# Minibinder variants against a Dyadobacter acyl carrier protein

Target sequence: MEVESDMKQILISRFQIAKDVITSEAEFKKDLGLDSLDVMELVIELENVFNIHIADEDAASILTFGDAVTCVQAGIRP

Starting binder: MSLRERKRKFPRFRFFKELFRMLLEFEELSGNGGQSDEEAYREFVRLLKEFLESTKDPELAEVLREFIEILETREYSYEEIRREFREIFREYFV

Modelled complex:
Amino acid sequence: MEVESDMKQILISRFQIAKDVITSEAEFKKDLGLDSLDVMELVIELENVFNIHIADEDAASILTFGDAVTCVQAGIRP
Amino acid sequence: MSLRERKRKFPRFRFFKELFRMLLEFEELSGNGGQSDEEAYREFVRLLKEFLESTKDPELAEVLREFIEILETREYSYEEIRREFREIFREYFV
């Protein structure tokens, strides 16, 4: 199970973001062109795909792709 | 915007996050083809009505009630519903 790779594929396929710009430091809003609704949709999609729950306060704190990967990885670990 | 300013929007965040979760569940049941299954659509509307009963903010409850009324006029596709939800969300998270 490759969390980061799967998450990149979601961004590419669902949000049509170029693979080259998806770096750990890339901000969803400033660098990847997503608005607040897109980020909320992404969070919910990640919960569904990985069968996890991301606490609302953690979801609200996600700024970068790396932040999102960290949240998903933490949610997978019991 | 500071982290504290973001947290002041938190109660409405929970409301819209829950609505999105129900919408994504509807997408899964409808098969992504653009034409929803009648049973999946009825279940989606039923879940929205249950969520309305638990919605305490009167402004948000009115928005949800109107949304449900629209959905009961005909069967809408996932894409149509998602587009309408985006318009409503934009008004509340400006």
């Amino acid at each position: 199970m490759e969390v980061e790779s799967d998450m990149k594929q979601i961004l590419i396929s669902r949000f049509q973001i170029a693979k080259d710009v998806i770096t750990s430091e890339a901000e969803f809003k400033k660098d990847l062109g997503l608005d607040s609704l897109d980020v909320m949709e992404l969070v919910i999609e990640l919960e569904n795909v990985f069968n996890i729950h991301i606490a609302d306060e953690d979801a609200a704190s996600i700024l970068t792709f790396g932040d999102a990967v960290t949240c998903v990885q933490a949610g997978i670990r019991p | 915007m500071s982290l504290r300013e973001r947290k002041r929007k938190f109660p409405r965040f929970r409301f819209f996050k829950e609505l999105f979760r129900m919408l994504l569940e509807f997408e899964e049941l409808s098969g992504n083809g653009g034409q929803s299954d009648e049973e999946a659509y009825r279940e989606f509307v039923r879940l929205l009505k249950e969520f309305l009963e638990s919605t305490k903010d009167p402004e948000l409850a009115e928005v949800l009630r109107e949304f449900i009324e629209i959905l009961e006029t005909r069967e809408y596709s996932y894409e149509e519903i998602r587009r309408e939800f985006r318009e409503i969300f934009r008004e509340y998270f400006v």

Every structure here is predicted, and the binding outcomes are computed from those structures rather than measured.

## Variant 1

What is the call on p.Lys17Arg in the binder's first helix: keep, cut or indifferent?

Prediction: Indifferent; modelled binding is about flat, and the starting binder remains the working design. Arginine repeats lysine's salt bridges to target Glu47 and Asp56 and its hydrogen bond to the Ile54 backbone, while its packing moves from target Ile44 to Met40. Either long cation seems to suit this acidic site.

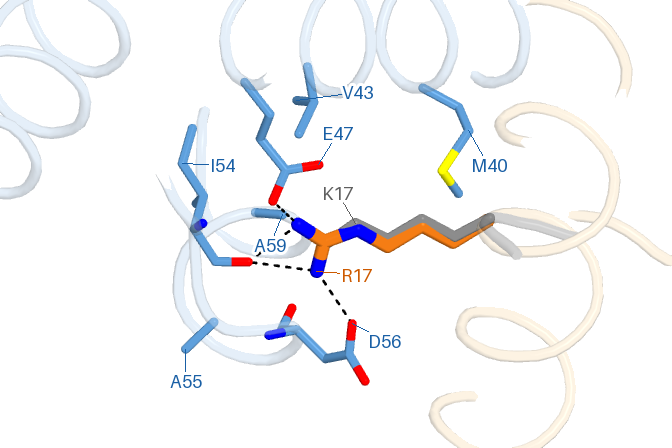
Binder p.Lys17Arg near target Glu47, Ile54 and Asp56, with the old side chain gray, the new one orange and target residues blue. Here and below, any dashes link polar atoms that lie close in one sampled model; the discussion ignores those that don't recur across predictions.

## Variant 2

Predict how p.Phe16Ile, p.Phe20Tyr and p.Phe89Glu affect target engagement.

Prediction: Probably weaker engagement, with no reliable bound arrangement, so the variant is dropped. All these phenylalanines lie against target Met40, and those at 20 and 89 also cover target Leu37. A charged glutamate may be especially costly on this greasy patch, though its effect is not isolated.

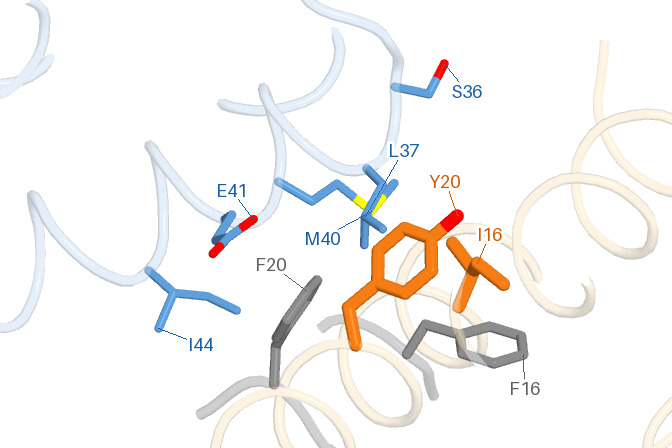
Binder p.Phe20Tyr and p.Phe16Ile near target Leu37, Met40 and Ile44.

## Variant 3

Do p.Phe10Gln, p.Phe16Tyr, p.Lys17His and p.Arg21Phe, all in helix 1, favour or disfavour binding?

Prediction: They disfavour modelled binding and are set aside. The complex is too uncertain to show new contacts. Binder Lys17 and Arg21 both pair with target Glu47, which a mostly neutral histidine and a phenylalanine would leave less well compensated. The other replacements add polarity against target Glu57 and Met40.

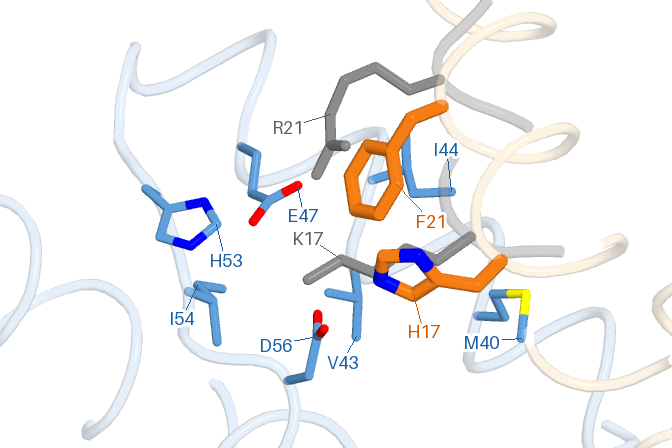
Binder p.Lys17His and p.Arg21Phe, overlaid on the earlier pose, near target Glu47 and Asp56.

## Variant 4

Do p.Arg6Asn, p.Phe13Asp, p.Glu27Gln and p.Arg82Leu give stronger binding than the working design?

Prediction: No, expected binding weakens, no dependable pose emerges, and none is kept. Binder Phe13 rests on target Met40, Asp56 and Ala59, where aspartate would plausibly lose packing and meet a like charge. Neutralising binder Glu27 and Arg82 also gives up their respective salt bridges to target Arg14 and Glu41.

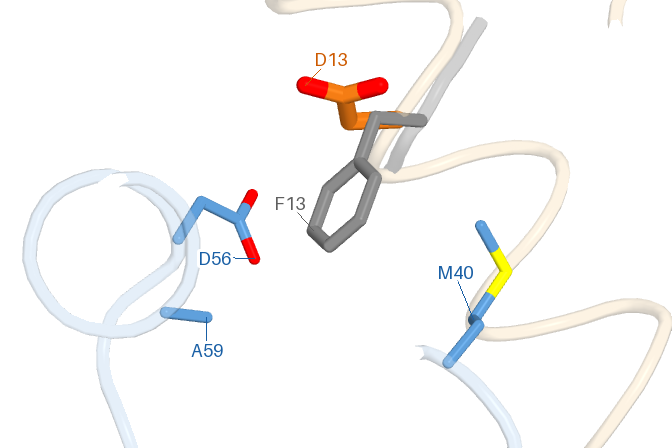
Binder p.Phe13Asp near target Met40, Asp56 and Ala59.

## Variant 5

Keep, cut or indifferent: p.Arg6His, p.Phe16Trp and p.Arg86Leu?

Prediction: Cut; computed binding worsens, and the binder's placement is uncertain. In binder helix 4, Arg86 forms salt bridges with target Asp35, Asp38 and Glu41, which leucine cannot do. That is a likely cost, although tryptophan might also crowd target Met40.

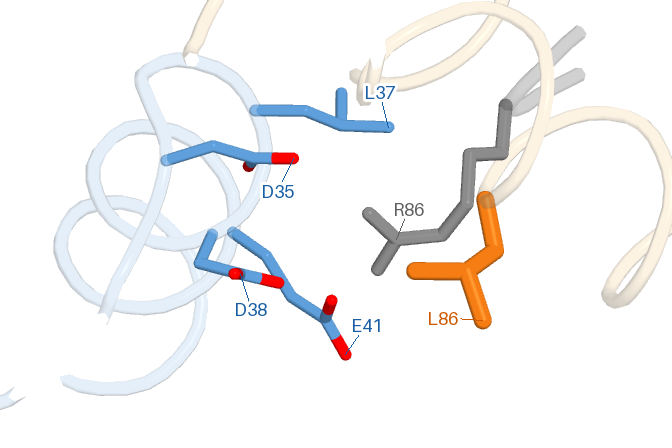
Binder p.Arg86Leu, overlaid on the earlier pose, near target Asp35, Asp38 and Glu41.

## Variant 6

What do p.Lys17Ser, p.Leu24Lys and p.Phe85Val mean for target engagement?

Prediction: Probably no change, so the working design stands. Binder Ser17 trades lysine's contacts for a hydrogen bond to target Asp56, but binder Arg21 now bridges to that aspartate. Binder Lys24 still touches target Ile44 and pairs with Glu45, though near the like-charged target Arg14. Gains and losses may cancel; position 85 makes no lasting contact either way.

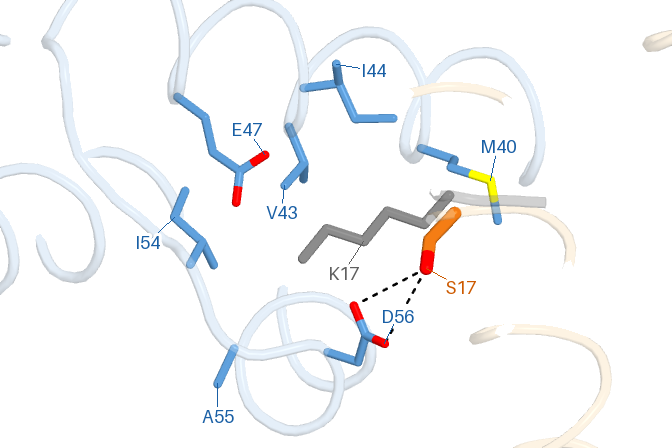
Binder p.Lys17Ser near target Glu47, Ile54 and Asp56.

## Variant 7

Is binding favoured or disfavoured by p.Phe13Tyr, p.Lys17Arg, p.Ser77Thr and p.Phe89Val?

Prediction: Modelled binding is favoured, and this becomes the working design. Binder Tyr13 keeps the old ring's contacts and extends to target Ala60, while binder Arg17 preserves lysine's polar links. Binder Val89 only grazes target Ser36, Leu37 and Met40, and loop residue Thr77 makes no steady contact. Arg17 alone changed little, so the gain presumably involves the other replacements.

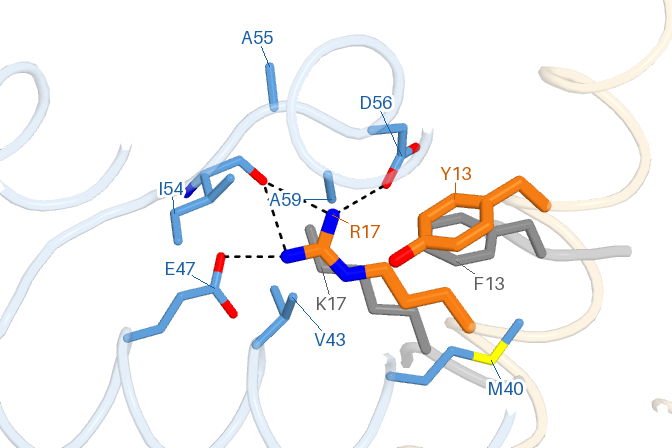
Binder p.Lys17Arg and p.Phe13Tyr near target Met40, Glu47, Asp56 and Ala59.

## Variant 8

Does binding become stronger with p.Arg21Lys, p.Arg82Ala and p.Val89Gln?

Prediction: No, expected binding weakens sharply, without a trustworthy pose, and the variant is discarded. Alanine cannot maintain binder Arg82's salt bridge to target Glu41, and glutamine brings a polar group toward target Leu37 and Met40. Both look more disruptive than lysine, which retains the charge facing target Glu47.

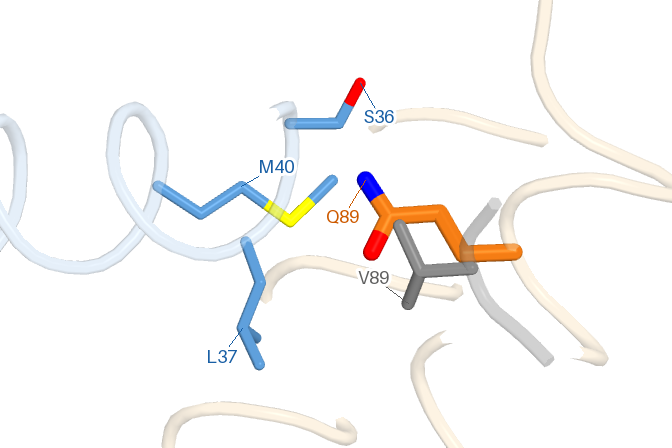
Binder p.Val89Gln near target Ser36, Leu37 and Met40.

## Variant 9

Make the call on p.Phe16Ile, p.Phe85Tyr and p.Phe93Ser: keep, cut or indifferent?

Prediction: Cut; computed binding is far worse, and the model finds no convincing complex. Binder Phe16 and the terminal loop's Phe93 cover target Met40, while binder Phe85 now meets target Leu37. Shrinking the first two and adding a hydroxyl to the last probably erodes this hydrophobic cover.

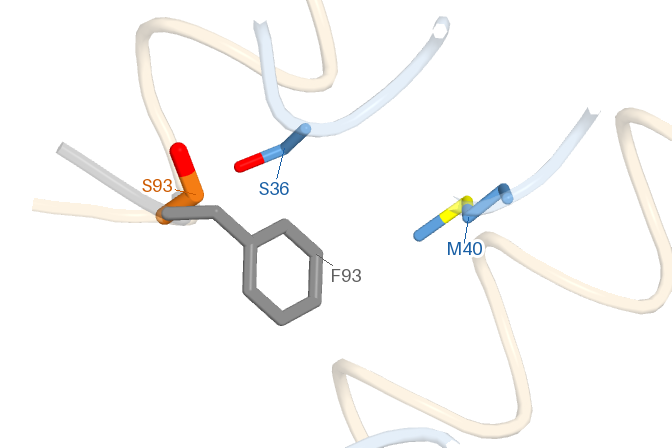
Binder p.Phe93Ser, overlaid on the earlier pose, near target Ser36 and Met40.

## Variant 10

Predict the consequence of p.Tyr13Trp, p.Arg14Met, p.Arg21Tyr and p.Arg86Asn for engagement.

Prediction: Probably weaker engagement, so none carries forward. Binder Trp13 gains target Val43 but loses Ala60. The departing arginines take away salt bridges to target Asp56, Glu47, Asp35 and Asp38, although binder Arg82 shifts from Glu41 to the last two. Binder Tyr21's packing on target Ile44 and binder Asn86's hydrogen bonds to the target backbone apparently cannot make up for the lost charge.

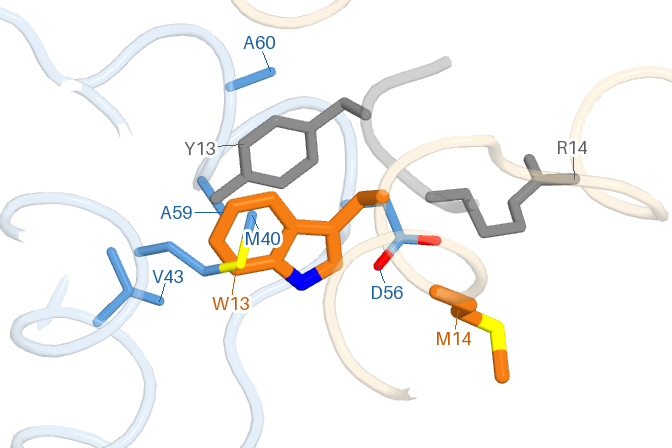
Binder p.Tyr13Trp and p.Arg14Met near target Met40, Val43 and Asp56.

## Variant 11

Comment on whether p.Phe20Leu, in helix 1, favours or disfavours binding.

Prediction: It favours modelled binding and joins the working design. Leucine meets the same target residues as the ring: Leu37, Met40, Glu41 and Ile44. Elsewhere, binder Leu24 reaches target Glu41, binder Arg82 pairs with target Asp38, and binder Val94's backbone hydrogen-bonds to target Lys29. The smaller hydrophobe may let the binder settle more snugly.

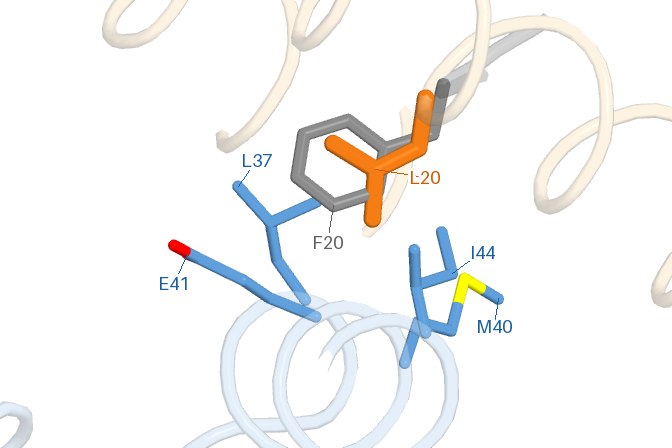
Binder p.Phe20Leu near target Leu37, Met40, Glu41 and Ile44.

## Variant 12

Do p.Phe10Leu, p.Met22Pro, p.Arg82Gln and p.Tyr92Asn strengthen binding?

Prediction: No, expected binding weakens, and the working design is unchanged. Binder Gln82 loses the salt bridges to target Asp38 and Glu41, while binder Leu10 stays on target Glu57 and exchanges Ala60 for Asp56. Binder positions 22 and 92 lack steady target contacts, but proline could distort helix 1.

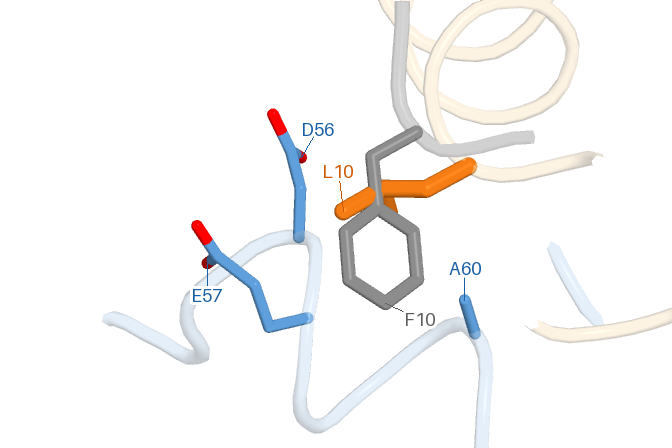
Binder p.Phe10Leu near target Asp56, Glu57 and Ala60.

## Variant 13

Are p.Tyr13Gln, p.Arg17Gln, p.Arg21Gln and p.Arg86Glu a keep, a cut or indifferent?

Prediction: Cut; computed binding falls steeply, leaving no credible pose. The glutamines remove a ring from target Met40 and positive charges from target Glu47 and Asp56. Binder Glu86 would face target Asp35 and Asp38, likely turning attraction into repulsion.

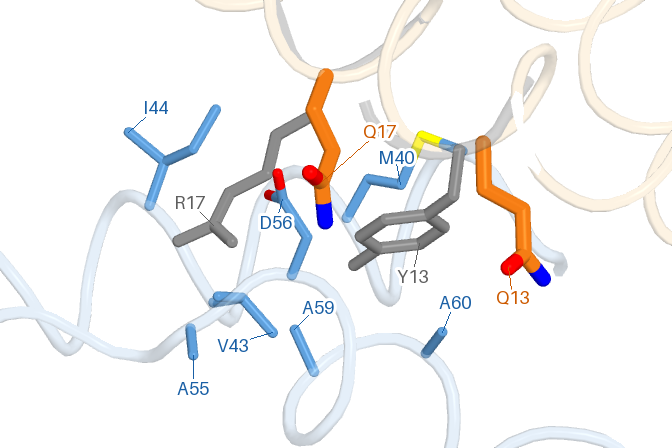
Binder p.Arg17Gln and p.Tyr13Gln, overlaid on the earlier pose, near target Met40, Asp56 and Ala59.

## Variant 14

How should target engagement respond to p.Phe10Leu, p.Arg82Lys and p.Phe93Leu?

Prediction: Probably stronger engagement; this is the new working design. Binder Leu10 lies against target Asp56 and Glu57. Binder Lys82 gives up target Asp38 but, unlike glutamine, keeps the Glu41 salt bridge. Binder Leu93 retains target Met40 and adds a backbone hydrogen bond to Ser36, and binder Val89 now packs against both. Closer packing may outweigh the losses, which include binder Arg21's bridge to target Glu47.

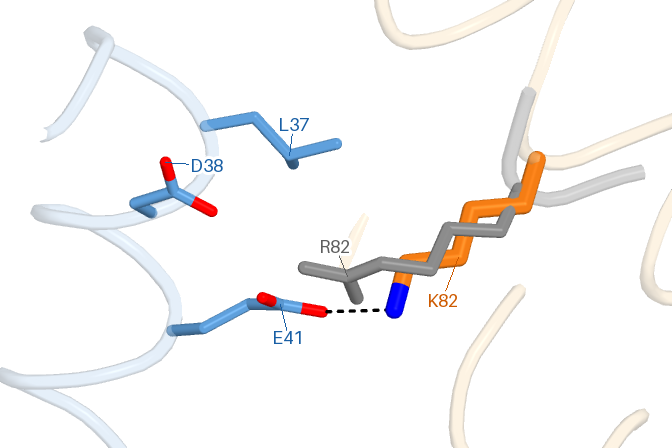
Binder p.Arg82Lys near target Leu37, Asp38 and Glu41.

## Variant 15

Do p.Leu10Arg, p.Phe16Leu, p.Leu24Phe and p.Phe85Met favour or disfavour binding?

Prediction: They strongly disfavour modelled binding and are dropped. Binder Arg10 only brushes target Glu57, and binder Met85 loses the ring's hold on target Leu37. Binder Leu16 still meets target Met40, and binder Phe24 adds target Asn48 to Ile44. Packing also thins at binder positions 20, 82 and 89, though the contacts hardly explain so large a fall.

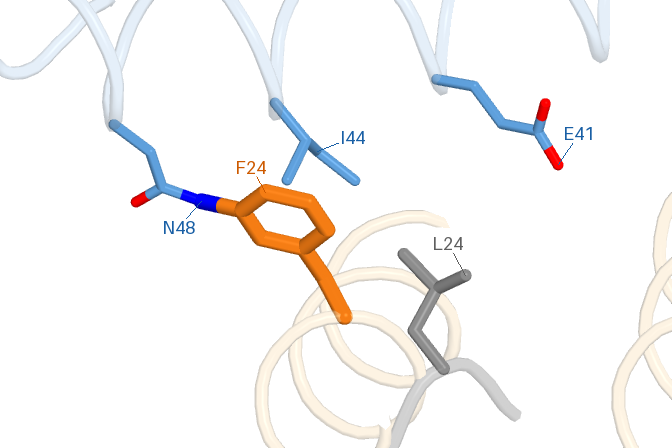
Binder p.Leu24Phe near target Glu41, Ile44 and Asn48.

## Variant 16

Will p.Leu10Phe, p.Arg14Leu, p.Arg17Trp and p.Val89Arg bind more strongly than the working design?

Prediction: No, expected binding is much weaker, the pose is unresolved, and none is retained. Binder Arg14 and Arg17 both pair with target Asp56, which their hydrophobic substitutes cannot do. Arginine at 89 conversely puts charge by target Leu37 and Met40. These mismatches seem likelier causes than restoring the binder's original Phe10.

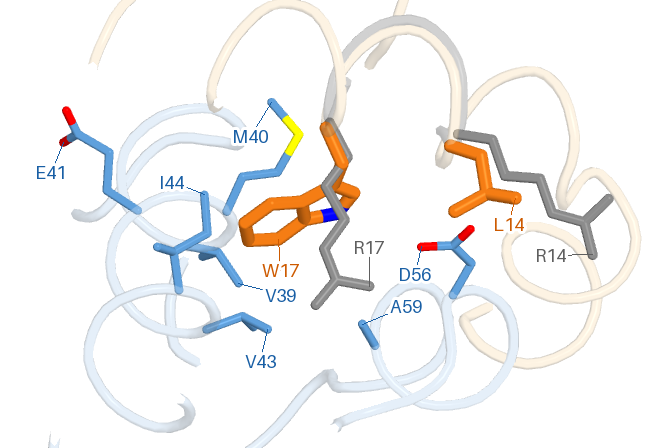
Binder p.Arg17Trp and p.Arg14Leu, overlaid on the earlier pose, near target Met40, Ile44 and Asp56.

## Variant 17

Keep, cut or indifferent for p.Arg6Tyr, p.Tyr78Phe and p.Val94Pro?

Prediction: Keep; computed binding improves. In binder helix 1, Arg6 only skims target Ser61, whereas tyrosine lies against target Glu57 and hydrogen-bonds to its backbone. Binder Lys9 gains a hydrogen bond to target Ala60's backbone. Binder Pro94 preserves the backbone link to target Lys29, and Phe78 has no steady contact. The extended interface plausibly helps, though no replacement is tested alone.

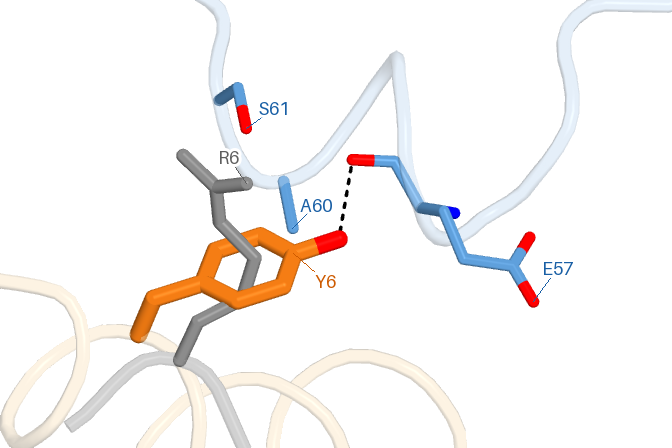
Binder p.Arg6Tyr near target Glu57, Ala60 and Ser61.

## What this target wants

The best design combines the replacements from variants 7, 11, 14 and 17. Its modelled interface is confident, and its predicted binding is far better than the starting binder's.

Final binder: MSLREYKRKLPRYRFFRELLRMLLEFEELSGNGGQSDEEAYREFVRLLKEFLESTKDPELAEVLREFIEILETREYTFEEIKREFREIVREYLP

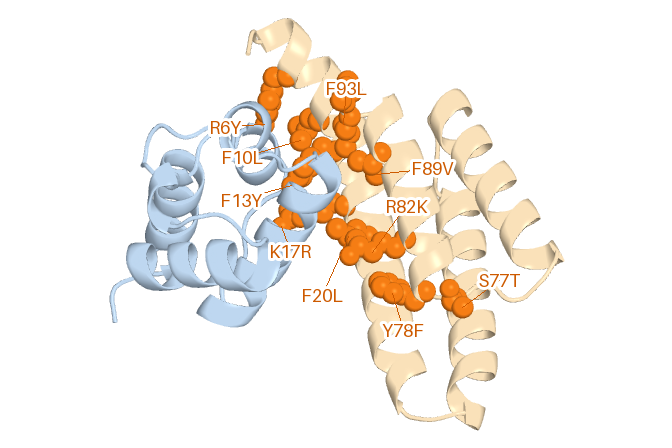
The final complex, with the target pale blue, the binder pale orange and side chains that differ from the start as orange spheres.

The predictions favour hydrophobic cover for target Leu37, Met40 and Ile44, supplied by binder Tyr13, Phe16, Leu20, Leu24, Phe85 and Val89. Bigger is not always better: leucine in place of phenylalanine at 20 is the only gain traced to a single replacement. At the edges, binder Tyr6 and Leu10 pack against target Glu57, while the backbone at binder positions 93 and 94 hydrogen-bonds to the target.

Around that core, the predictions favour positive charge: binder Arg14 and Arg17 for target Asp56, Glu57 and Glu47, Lys82 for target Glu41, and Arg86, supported by Arg90, for the target's Asp35 and Asp38 patch. They argue against acidic residues at binder positions 13, 86 and 89, polar ones at 89, replacing Phe16, and stripping several positive charges at once. These cautions come from combined replacements, so each position's share remains uncertain.